# Design review: an antibody Fv against holo-[acyl-carrier-protein] synthase

The binder covered a mostly helical surface of holo-[acyl-carrier-protein] synthase from Pleomorphochaeta sp., made of a stretch near the N-terminus and a neighbouring patch of aromatic and acidic side chains. All structures and outcomes described here are computed predictions, unverified by experiment.

Target sequence: MNKIGVDIVNIERISKLNDYAIKRLFNKVEVDKANSITNEKSRVEFLAGRFAAKEALAKALGVGFTKLIPSEIVITNLDSGQPEIKIEGKTLDAYPNLEMQVSISHDYPCAVAVVLVEDLNGKS

Starting binder: VH: QVQLVQSGAEVKKPGASVKVSCKASGYNFTFKSIHWVRQAPGQRLEWMGWINTKKDRTKYSQKFQGRVTITRDTSASTAYMELSSLRSEDTAVYYCAGALDDDDDYELLEYWGQGTLVTVSS VL: DIQMTQSPSTLSASVGDRVTITCRASQSIYIFLAWYQQKPGKAPKLLIYDATKRPSGVPSRFSGSGSGTEFTLTISSLQPDDFATYYCQQTYTEEPTFGQGTKVEIK

Binder residues carry the prefix H: (heavy chain) or L: (light chain), and target residues have no prefix. Numbering is sequential along each chain.

## 1. L:D50->I

L:D50->I on the binder: predicted binding was far down against the parent sequence, here the starting design. The CDR-L2 aspartate had hydrogen-bonded to Y20 and formed a salt bridge with R24. Isoleucine lay against both but could make neither polar interaction, which probably explained the drop.

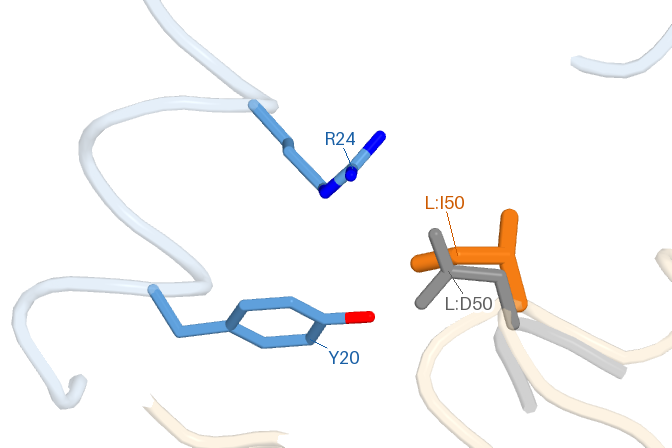
L:D50->I is shown with Y20 and R24, the old side chain in gray, the new in orange and target residues in blue. In every panel, a dashed line is a polar contact in that particular model; a bond that most other predictions lack is treated as absent in the text.

## 2. L:I31->G

Our model estimated that L:I31->G left binding about unchanged. Neither residue at this CDR-L1 position held a lasting contact with the target, suggesting that the isoleucine side chain was dispensable. The parent sequence was kept.

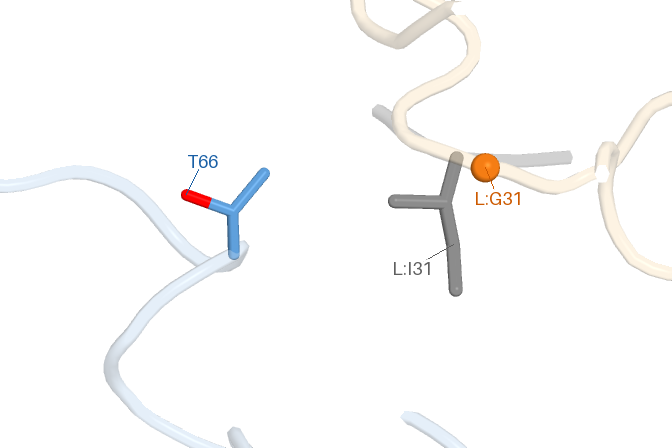
L:I31->G is shown with T66.

## 3. L:D50->W

The L:D50->W variant was predicted to bind far more weakly than the parent sequence. Tryptophan could not be placed reliably, so its contacts offered no explanation. Losing the aspartate's polar interactions with Y20 and R24 was a plausible cause.

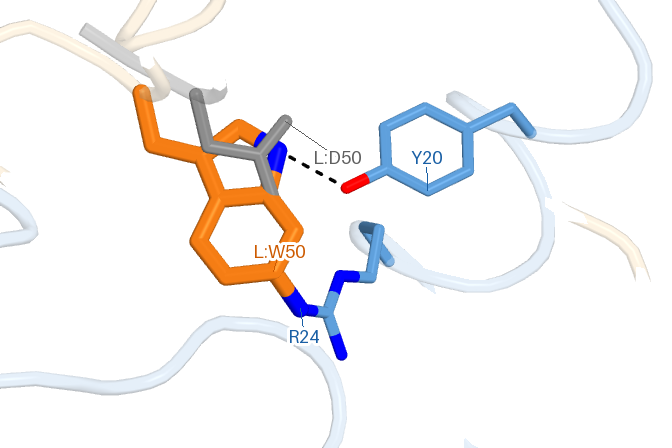
L:D50->W is shown with Y20 and R24.

## 4. L:Y30->N

With L:Y30->N, computed affinity was maintained. The CDR-L1 tyrosine had rested against F51, E55 and F65 and hydrogen-bonded to E55, whereas asparagine touched only F65. The large ring was apparently not essential, but the mutation was not adopted.

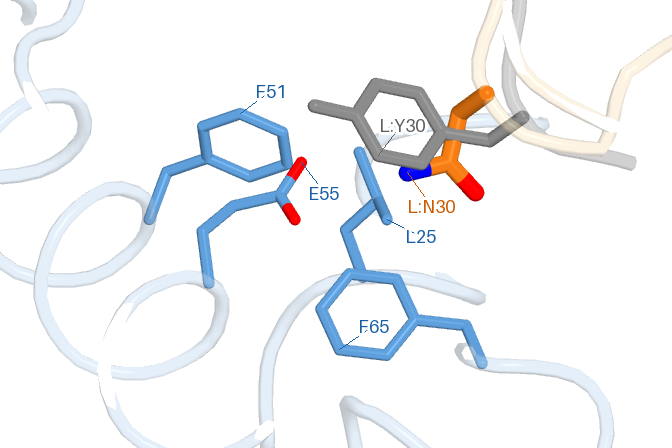
L:Y30->N is shown with L25, F51, E55 and F65.

## 5. L:Q27->Y

Relative to the parent sequence, L:Q27->Y neither raised nor lowered expected affinity. Tyrosine met R13 from CDR-L1, as glutamine had. Nearby, L:Y30 gained contact with L25 and P70 while L:Y92 lost A21. Glutamine stayed.

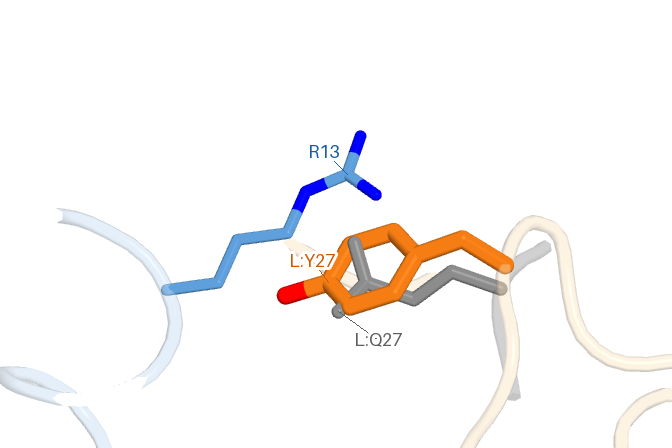
L:Q27->Y is shown with R13.

## 6. L:Y30->F

L:Y30->F sent predicted binding sharply down. Phenylalanine kept the contacts with F51, E55 and F65 and added L25 and P70, but lacked the hydroxyl that had bonded to E55. L:Q27 also lost R13. Since asparagine had been tolerated without that bond, the likely problem was a wholly nonpolar ring lying against the E55 carboxylate.

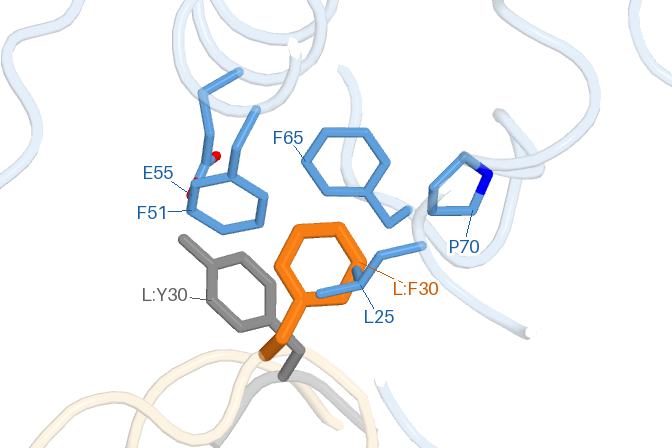
L:Y30->F is shown with L25, F51, E55, F65 and P70.

## 7. L:E94->Q

Our model estimated that L:E94->Q boosted binding, and it entered the parent sequence. This CDR-L3 residue kept its main-chain hydrogen bond with K16 and its contact with N18. Glutamine added hydrogen bonds to the backbone of S15 and L17, and packed against K16 and L17. An amide can donate to backbone carbonyls where a carboxylate cannot, which probably accounted for the gain.

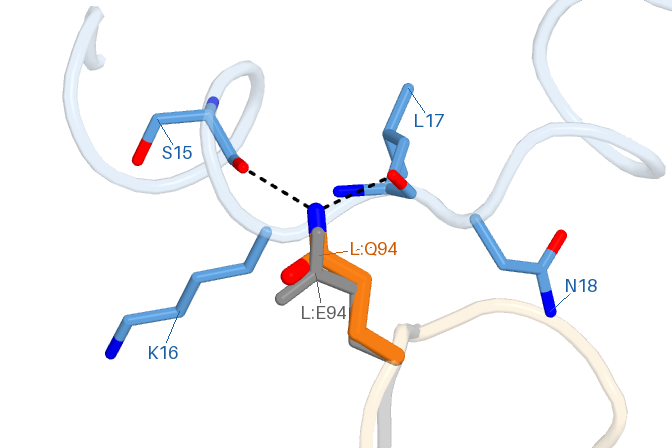
L:E94->Q is shown with S15, K16, L17 and N18.

## 8. L:Y92->I

The L:Y92->I variant and the parent sequence were predicted to bind about equally. In CDR-L3, isoleucine preserved the L17 contact and the main-chain bond with N18. It gave up A21, a contact that seemed to matter little. The mutation was not carried forward.

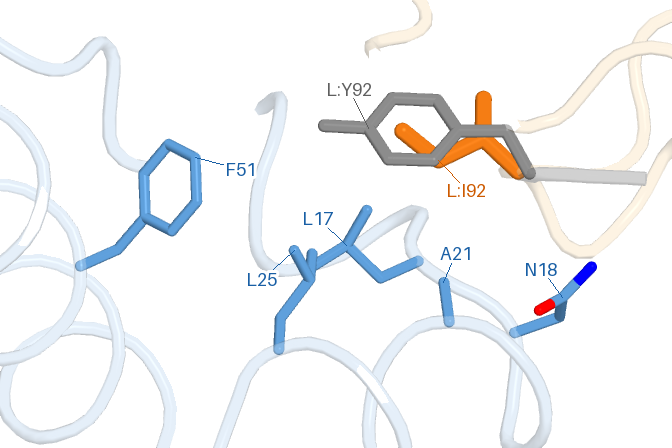
L:Y92->I is shown with L17, N18, A21, L25 and F51.

## 9. L:Y30->R/L:Y92->V/L:T93->S

With L:Y30->R/L:Y92->V/L:T93->S, computed affinity worsened greatly. Arginine formed a salt bridge with E55 and kept F51, but lost F65. Valine reached neither L17 nor A21, although it and serine both retained their backbone bonds to N18. Reduced hydrophobic packing may have been responsible, but no single mutation could be blamed.

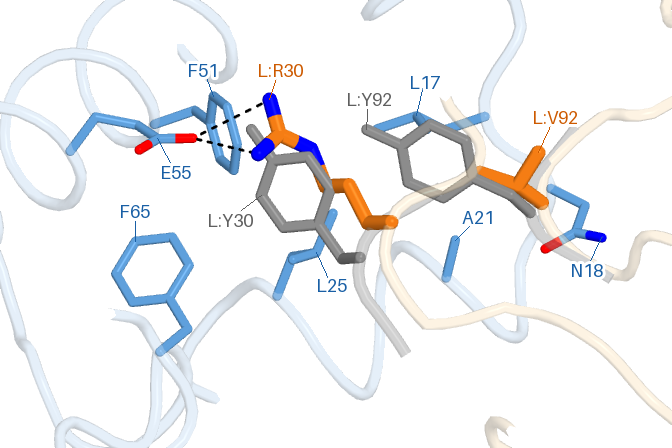
L:Y30->R/L:Y92->V is shown with L17, N18, A21, L25, F51, E55 and F65.

## 10. H:D104->N/L:T91->I/L:T93->I

Relative to the parent sequence, H:D104->N/L:T91->I/L:T93->I lowered expected affinity substantially. The CDR-H3 position made no stable contact before or after. In CDR-L3, L:I91 kept its backbone bond to N18 and reached Y20, while L:I93 traded its N18 bond for contact with K16 and L17. Neighbouring L:Q94 lost its bonds to S15 and L17, so the combination may have disturbed the loop's fit.

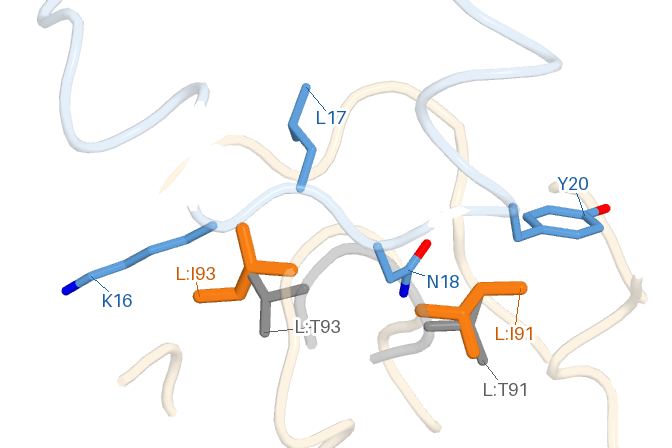
L:T91->I/L:T93->I is shown with K16, L17, N18 and Y20.

## 11. H:Y106->F/L:D50->P/L:Y92->F

H:Y106->F/L:D50->P/L:Y92->F on the binder: predicted binding was down. The CDR-H3 ring shifted from Y20 to N18, and L:F92 added L25 to the tyrosine's contacts. Proline only grazed Y20, forfeiting the hydrogen bond and the R24 salt bridge. That loss was a likely contributor, though it was not isolated.

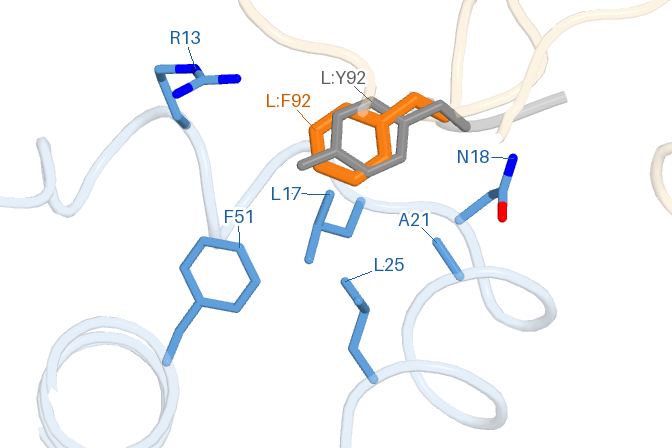
L:Y92->F is shown with R13, L17, N18, A21, L25 and F51.

## 12. H:E107->W/L:T91->V/L:Y92->L

Our model estimated that H:E107->W/L:T91->V/L:Y92->L strengthened binding, and all three were carried forward. In CDR-H3, glutamate had scarcely reached Y20, whereas tryptophan lay against both N18 and Y20. L:V91 and L:L92 preserved the backbone bonds to N18, and leucine kept L17 but not A21. The broad indole may have buried more surface, but its share of the gain could not be separated.

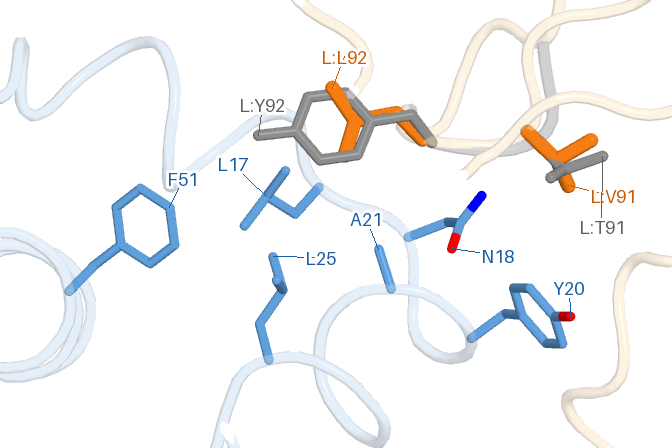
L:T91->V/L:Y92->L is shown with L17, N18, Y20, A21, L25 and F51.

## 13. H:L108->V

The H:L108->V variant was predicted to bind about as well as the parent sequence. Both side chains contacted Y20 from CDR-H3, so a smaller aliphatic group seemed sufficient. Leucine was retained.

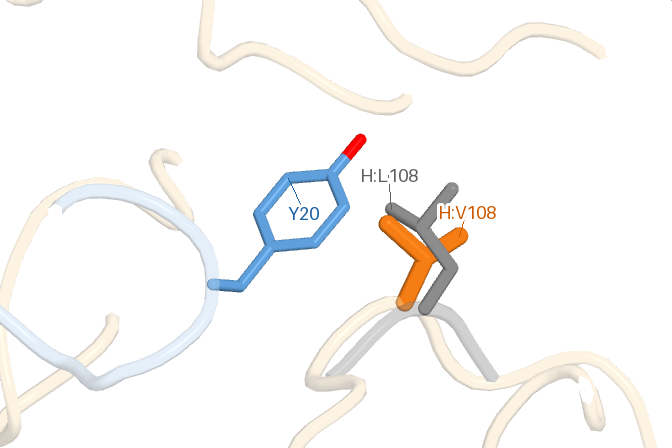
H:L108->V is shown with Y20.

## 14. H:Y106->A/L:D50->N/L:K53->Y

With H:Y106->A/L:D50->N/L:K53->Y, computed affinity held level, and the parent sequence stood. Alanine lost most of the Y20 contact. Asparagine kept the Y20 hydrogen bond but not the R24 salt bridge. Meanwhile, replacing the CDR-L2 lysine removed a positive charge near R24, and H:D105 paired with that arginine instead of sitting near D19. These changes may have offset one another.

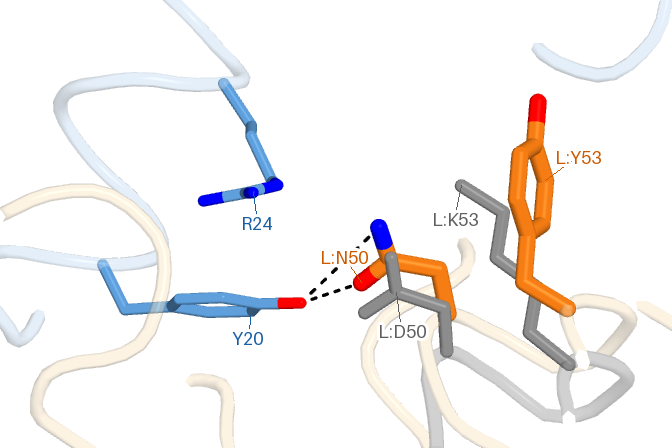
L:D50->N/L:K53->Y is shown with Y20 and R24.

## 15. L:L92->P

Relative to the parent sequence, L:L92->P lowered expected affinity steeply. The main-chain bond with N18 survived, but the L17 contact disappeared. L:Q94 also lost its S15 bond and its packing against K16 and L17. Proline's constrained ring probably reshaped CDR-L3.

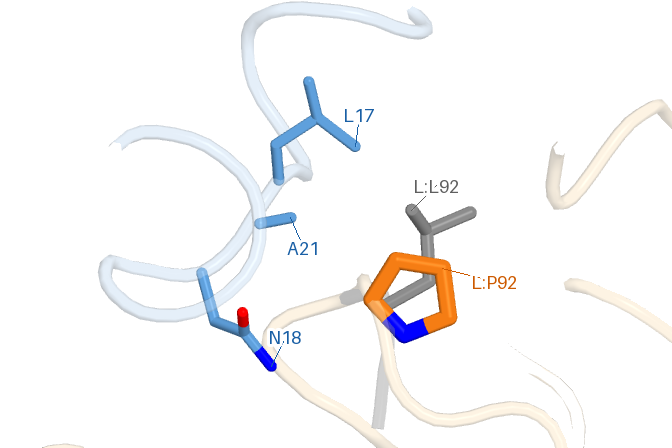
L:L92->P is shown with L17, N18 and A21.

## 16. L:D50->W

L:D50->W, now on the updated parent sequence, brought predicted binding down. This time tryptophan lay against Y20 and R24 and hydrogen-bonded to Y20. The salt bridge was gone, and the added bulk apparently did not make up for it.

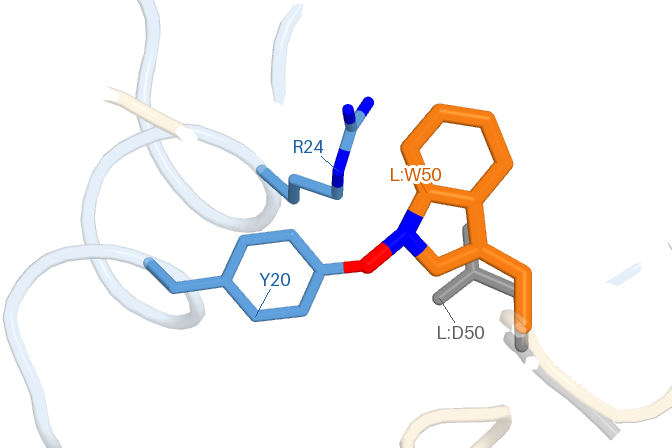
L:D50->W is shown with Y20 and R24.

## 17. L:I31->K

Our model estimated that L:I31->K boosted binding, and it was kept. Like isoleucine and the earlier glycine, lysine made no persistent contact with the target, so the contacts did not explain the gain.

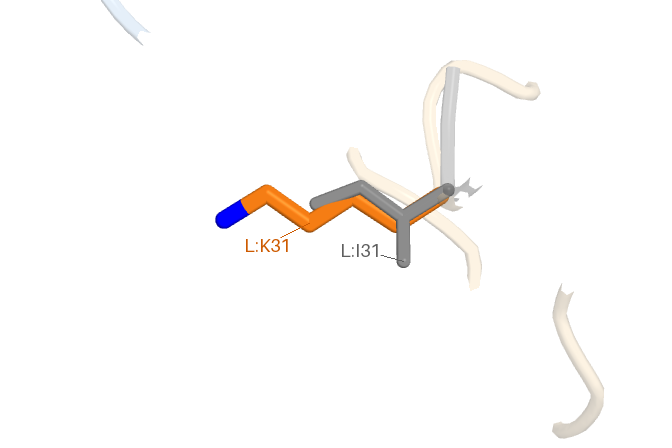
L:I31->K is shown with no target residue near enough to draw.

## The final design

Design 17 was the best overall and was predicted to bind far better than the start. It carried H:E107->W/L:I31->K/L:T91->V/L:Y92->L/L:E94->Q.

Final binder: VH: QVQLVQSGAEVKKPGASVKVSCKASGYNFTFKSIHWVRQAPGQRLEWMGWINTKKDRTKYSQKFQGRVTITRDTSASTAYMELSSLRSEDTAVYYCAGALDDDDDYWLLEYWGQGTLVTVSS VL: DIQMTQSPSTLSASVGDRVTITCRASQSIYKFLAWYQQKPGKAPKLLIYDATKRPSGVPSRFSGSGSGTEFTLTISSLQPDDFATYYCQQVLTQEPTFGQGTKVEIK

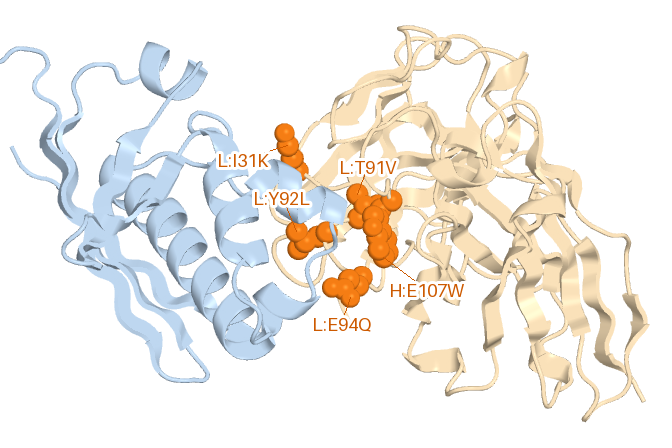
The final complex is shown with the target in pale blue, the binder in pale orange and the side chains that differ from the start as orange spheres.

## What this target wants from a binder

The predictions favored a CDR-L3 fitted closely along S15 to N18. L:V91, L:L92 and L:T93 made backbone hydrogen bonds to N18, and the amide of L:Q94 bonded to the target's main chain. Position L:92 was best served by a side chain able to reach L17, as tyrosine, isoleucine and leucine did.

Around Y20, they favored aromatic and aliphatic cover from L:F32, H:Y106, H:W107 and H:L108, although L:F32 was never varied and H:W107 arrived with other mutations. At L:50 they preferred a small polar residue bonding to Y20, such as aspartate, which also paired with R24. Tyrosine or asparagine suited L:30, at the patch formed by F51, E55 and F65. Lysine was favored at L:31 for reasons that remained unclear.

The predictions argued against hydrophobic replacements at L:50, phenylalanine at L:30, proline at L:92, and combinations that broke the bonds between L:Q94 and the target backbone.